# Nanobody mutations against an Actinopolymorpha F420 ligase-like protein

The nanobody covers a largely helical surface of the coenzyme F420:L-glutamate ligase-like domain-containing protein from Actinopolymorpha, where acidic side chains and loops border a hydrophobic patch. Every structure and binding outcome described here is computed, and none is measured.

Target sequence: MRCITIPAIESSAWTTVTVHGNEFQRFAVPTRWLDEKDGLAAALLEYTEGRQPGDTVVVSEKVAVLLLDRWVPVASVRARWDARLIARFVRPGPGARGLSHPEKMQYVINTAGRPRIYAAAAAAALTRPFGIRGAFYRVAPTLARDIDGGRRPYEDKLFPPFTTDEATEICADLELKLGTGVAIVDINDAYGSIRGVSRGALPARLLSDVLVDNPLGQRQTGTPFGIIRPVRRPAPVEGQSGTTKPVHSGAE

Starting nanobody: QVQLVESGGGLVQPGGSLRLSCAASGFFFNLYAMNWVRQPPGKGLEWVSGIGGRRNITTYADSVEGRFTIIRDNDKKMVYLQMTSLKTEDTAVYYCAKDLLGGRRGKKGLKFLTSEGQGTQVTVSS

Predicted complex (target, then binder):
Amino acid sequence: MRCITIPAIESSAWTTVTVHGNEFQRFAVPTRWLDEKDGLAAALLEYTEGRQPGDTVVVSEKVAVLLLDRWVPVASVRARWDARLIARFVRPGPGARGLSHPEKMQYVINTAGRPRIYAAAAAAALTRPFGIRGAFYRVAPTLARDIDGGRRPYEDKLFPPFTTDEATEICADLELKLGTGVAIVDINDAYGSIRGVSRGALPARLLSDVLVDNPLGQRQTGTPFGIIRPVRRPAPVEGQSGTTKPVHSGAE
Amino acid sequence: QVQLVESGGGLVQPGGSLRLSCAASGFFFNLYAMNWVRQPPGKGLEWVSGIGGRRNITTYADSVEGRFTIIRDNDKKMVYLQMTSLKTEDTAVYYCAKDLLGGRRGKKGLKFLTSEGQGTQVTVSS
């Protein structure tokens, strides 16, 4: 299996992946630089104009947080001594974004509560001599693993994840506007999460497999949206085994 | 279930003031920009004002700028429209609406707005 890095603009062709015997076309959608003055639904309408019924439009969680004005200024969070101390000891585990940033750790403490975060720190301290990694993130809430920001290019912003219920609601409303399934995703080279999906989207487990090699390059700038298109199969004829159609390279 | 309940309308003389309220429930209020739209008698919907998420970026239709102020309270899940210097042209049913477009869309965003409430009648008459 090869890791595919999708180039920014003109070479962002459709790629194909096979998951559980079914083929999916994937397109990383190039955009201009989006900021807090842009609207999420308006940007999706503009940049995914080539979408078709049956598609799943995929949105980077970081960009959704940015455009829905849900990011938190680093300057608004004052790190206290306990956040600074814990941040010095915490190491990134598999799929974690790192909490060595004191203000990010303080945000996690403020949201999850000191008892839970201290228990997570204690679990890490007790398991580390035995070579066990990631105990902090197993005890801490998923917020601790999934919070983004506080690093280039967003040194001044924190990006707390949506809850699944929030993401599902956003996706449902976006589906009404776009006429396609919608998913909010948080995927990097090592780990990926489907934060929420709309009713018409691919199921989250399937979509996770379709995106496992990070085809959107979400750590890279310029491709915050994607289109996932199942290769259309003919209706089953009685007595035939299913076959997938060849991947087509275009609009329909 | 999504609910937007408008209140605060009534009869007022020209030059008077009213404050409309919108109570929101059944959805994650702070994810959405909130708007006021109105329907004058015998006419279609007209966008009045919008307010964006946490940073409260406000926009106004030209016909109400300087006279109306939109305010939101995310803790109470409330949106308000403070109306002053009311004119007979302001007579309409006023509706509260939500959207995901952010705070900059104004009139262009009208087709994307969702209203669930029955509205509140404002009548400006001598």

Numbering is sequential along each chain and follows no antibody scheme. The target's hydrophobic patch includes Ala41, Leu45, Leu68, Ile170 and Leu174. One helix presents Asp165, Glu166, Glu169 and Asp173, while loops supply Glu36, Asp69 and Arg70. Each candidate is made from, and compared with, the incumbent, the best design so far.

## The acidic helix and its surroundings

The first candidate is F27H+R55L+L101Y. Binder Phe27 grazes target Glu169, and Leu101 rests on target Ala41. Binder Arg55 lies against target Trp71 and forms a salt bridge and a backbone hydrogen bond with Asp69. The result is a predicted loss. The pose shifts: Tyr101 hydrogen-bonds to target Asp173, Leu55 meets target Val72, and His27 has no stable partner. Losing the Arg55 salt bridge and hydrogen bonds from binder Phe28 and Tyr32 may outweigh the new contacts, but no single mutation can be blamed.

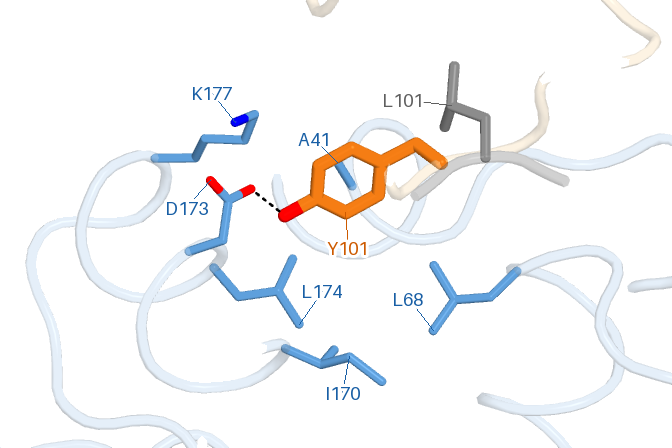
L101Y, with the old binder laid onto the new pose, shows the old side chain in gray, the new in orange, and target residues including Ala41, Asp173 and Leu174 in blue. In every panel, a dashed line is a polar contact in that particular model; the discussion ignores those that don't recur across predictions.

In N30W+L31Q+L100Y, the original Asn30 only brushes target Arg70, Leu31 packs against target Arg70, Phe162, Glu166 and Ile170, and Leu100 against target Asp173 and Leu174. This candidate comes out far behind in the prediction. It cannot be placed reliably on the target, so contacts offer no explanation.

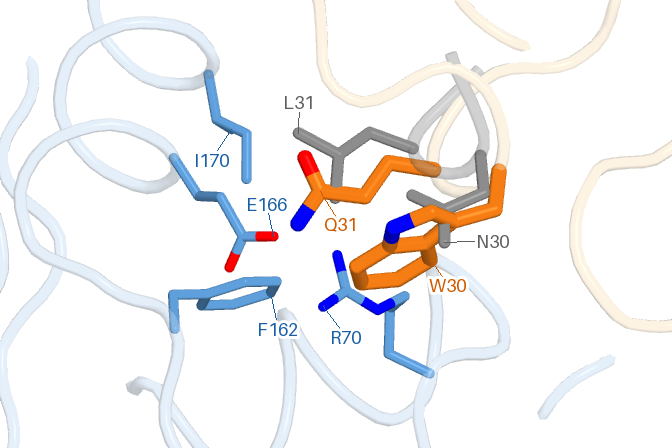
L31Q and N30W are laid onto the earlier pose, beside target Arg70, Phe162, Glu166 and Ile170.

## The loops and the edge of the hydrophobic patch

G52R adds a long side chain where binder Gly52 makes no lasting target contact. The predicted effect is positive, and the candidate becomes the incumbent. Arg52 hydrogen-bonds to the backbone of target Glu36, while binder Arg54 gains a backbone-to-backbone bond with target Asp69. Arginine's reach probably lets it donate to a carbonyl otherwise too distant.

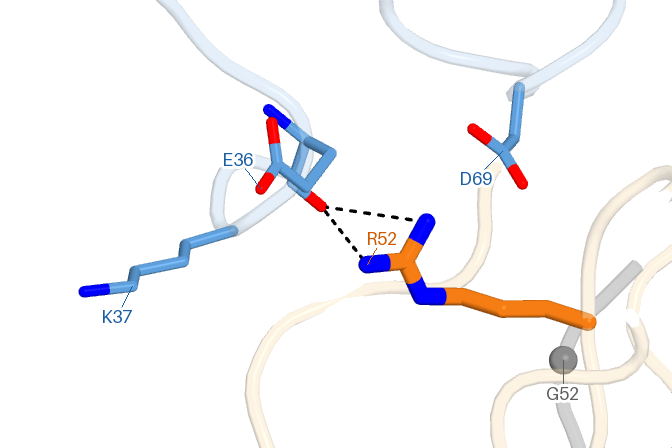
G52R is shown with target Glu36, Lys37 and Asp69.

L101W enlarges the binder leucine that touches target Ala41. The prediction is essentially unchanged, and the incumbent stays. Trp101 rests on target Ala42 instead, apparently trading one small hydrophobic contact for another.

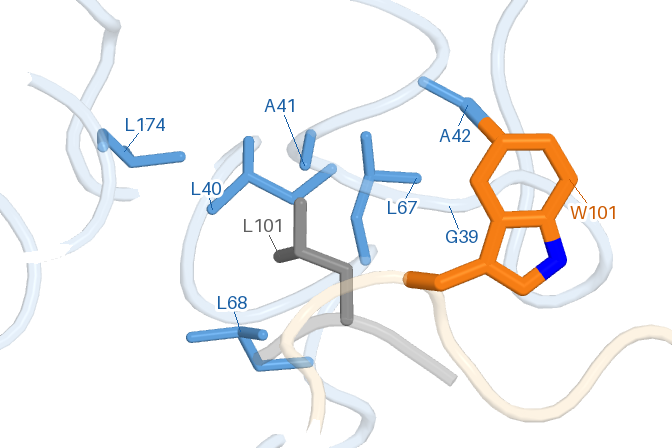
L101W appears among target residues including Ala41, Ala42 and Leu68.

L31N places an amide where binder Leu31 meets target Arg70, Phe162, Glu166 and Ile170. The mutation is expected to enhance affinity and is carried forward. Asn31 hydrogen-bonds to Arg70 and Glu166 while still touching Ile170. A short polar side chain likely suits these charged neighbors better than a hydrocarbon does.

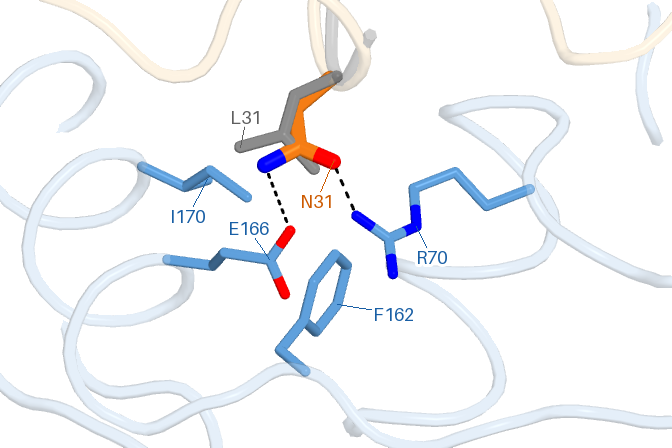
L31N is drawn with target Arg70, Phe162, Glu166 and Ile170.

L101F replaces binder Leu101, which now touches target Ala41 and Ala42. It comes out level in the prediction, so leucine remains. Phe101 contacts only Ala42; as with tryptophan, extra bulk seems to add nothing.

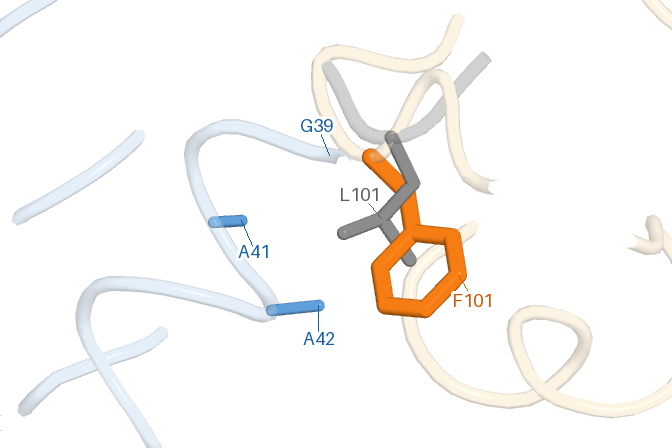
L101F is shown beside target Gly39, Ala41 and Ala42.

G53N+I57Q+R104Y alters binder Gly53, which skims target Leu68 and Asp69, Ile57, which grazes Asp69, and Arg104, which lies against target Lys37. The combination yields a predicted gain and becomes the incumbent. Asn53 hydrogen-bonds to the Leu68 backbone and packs against Asp69, whereas Gln57 and Tyr104 have no consistent target partner. Binder Arg54 settles against Asp69 but loses hydrogen bonds to that loop's backbone. Asn53 is a plausible contributor, although no candidate isolates it.

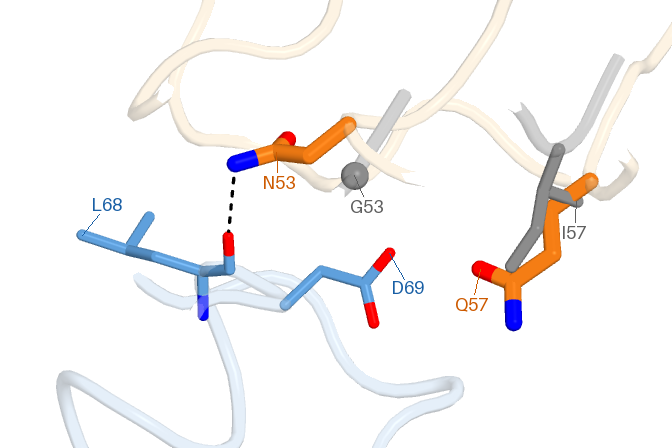
G53N and I57Q are shown with target Leu68 and Asp69.

## Along the acidic helix

F27S removes the ring of binder Phe27, which has only a glancing contact with target Glu169. A large predicted loss follows. Ser27 still grazes Glu169, but binder Phe28 loses its backbone hydrogen bond to that residue, and binder Asn31 and Asn53 lose packing. The ring may therefore support the shape of the nanobody's first binding loop.

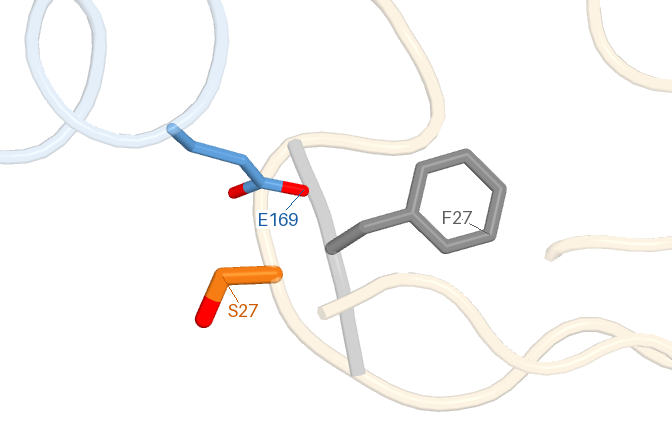
F27S is drawn beside target Glu169.

F112E puts a charge in place of binder Phe112, which packs against target Leu45 and Lys177 and makes a backbone hydrogen bond to the latter. The predicted effect is neutral, and the incumbent is retained. Glu112 keeps the hydrogen bond without the packing. A new salt bridge from binder Arg105 to target Asp38 may compensate.

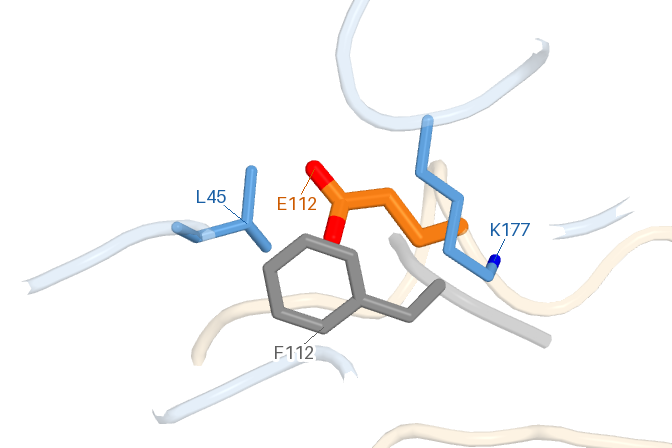
F112E appears with target Leu45 and Lys177.

N31T exchanges the binder asparagine that bonds to target Arg70 and Glu166 and touches Ile170. It is predicted to destabilize the complex. Thr31 keeps all these interactions and adds packing against target Leu68, so the contacts do not explain the loss.

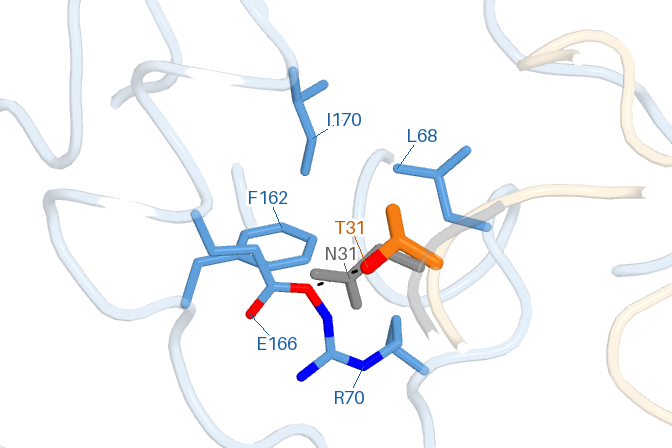
N31T is shown among target residues including Leu68, Arg70, Glu166 and Ile170.

## From the loop backbone across to the helices

R52K substitutes another long cation for binder Arg52, now hydrogen-bonded to the backbones of target Glu36 and Leu67. Predicted affinity is about the same, and arginine stays. Lys52 retains only the Glu36 bond, suggesting that the Leu67 bond is dispensable.

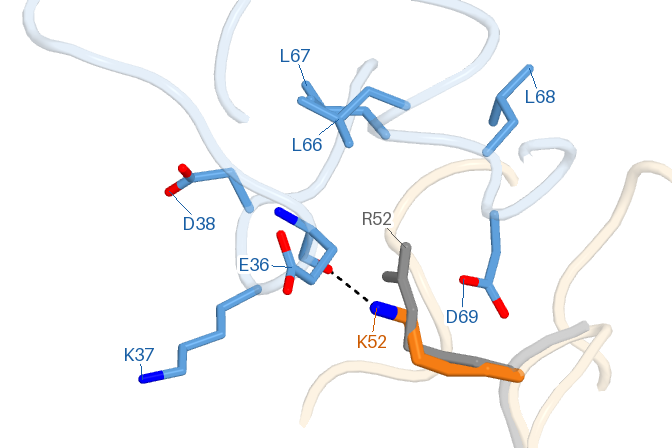
R52K is drawn with target residues including Glu36, Leu67 and Asp69.

F27P introduces proline where binder Phe27 brushes target Glu169. It is expected to reduce affinity sharply. Pro27 has no stable target contact, binder Phe28 again loses its bond to Glu169, and binder Asn31 loses its hold on target Arg70 and Ile170. As with serine, removing the aromatic ring probably disturbs the loop, and proline's restricted backbone may add strain.

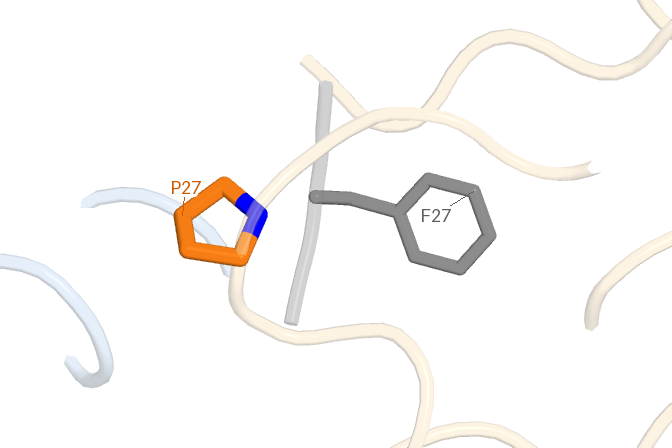
F27P is shown with the old binder laid onto the new pose and no target residue near enough to draw.

F27Y adds a hydroxyl to the same binder ring near target Glu169. The prediction shows no appreciable change, and phenylalanine is kept. Tyr27 touches Glu169 just as lightly and the neighboring contacts persist, consistent with a supporting role for a large aromatic ring.

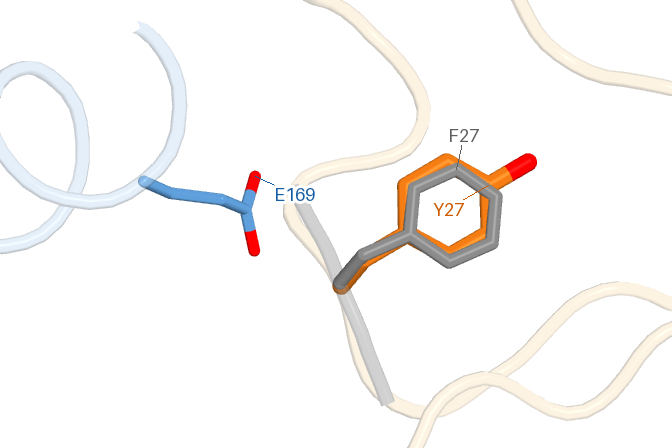
F27Y appears beside target Glu169.

L100F enlarges binder Leu100, which now packs against target Leu68 and Leu174 and pairs its backbone with those of target Leu40 and Ala41. The predicted effect is negative. Phe100 lies against target Ala41, Asp173 and Lys177 without those backbone hydrogen bonds, and binder Phe112 loses its bond to Lys177. The ring probably fits poorly in the space that leucine occupies.

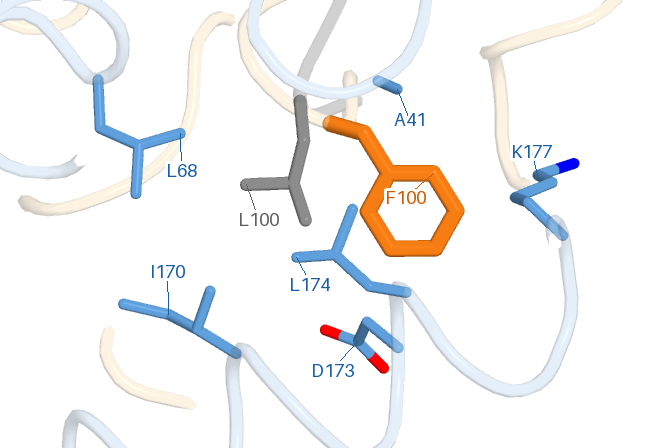
L100F is drawn among target residues including Ala41, Leu68, Asp173, Leu174 and Lys177.

## The interface as a whole

The best design carries L31N+G52R+G53N+I57Q+R104Y and comes out far ahead of the start in the prediction, with a confidently modelled interface.

Final nanobody: QVQLVESGGGLVQPGGSLRLSCAASGFFFNNYAMNWVRQPPGKGLEWVSGIRNRRNQTTYADSVEGRFTIIRDNDKKMVYLQMTSLKTEDTAVYYCAKDLLGGYRGKKGLKFLTSEGQGTQVTVSS

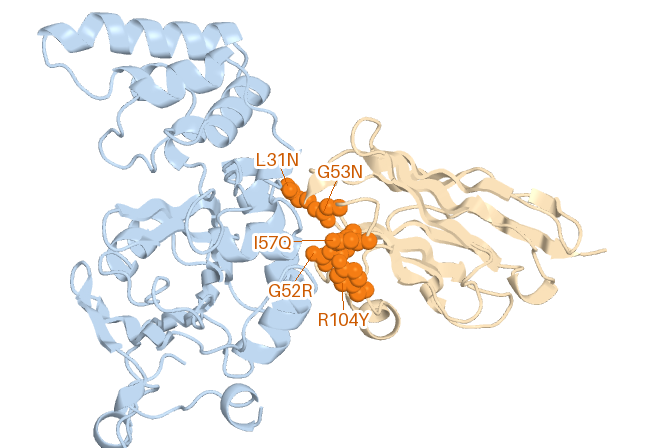
The final complex shows the target in pale blue and the binder in pale orange, with side chains that differ from the start as orange spheres.

The predictions favor a binder that offers hydrogen bonds to the target's charged border and compact hydrophobic packing to its patch. At binder position 31 they prefer asparagine, bridging target Arg70 and Glu166, over leucine or threonine. Position 52 suits arginine or lysine reaching the target's Glu36 backbone, and position 100 suits leucine against target Leu68 and Leu174. Binder Asn53 is favored only as part of a combination. Binder Phe28, Tyr32 and Lys98 engage the acidic helix, and Arg54 engages target Asp69, though none is varied here.

Binder position 101 accepts leucine, phenylalanine or tryptophan, and position 112 tolerates glutamate. Position 27 calls for phenylalanine or tyrosine despite its slight contact with the target. The predictions argue most clearly against serine or proline there, and also against phenylalanine at position 100.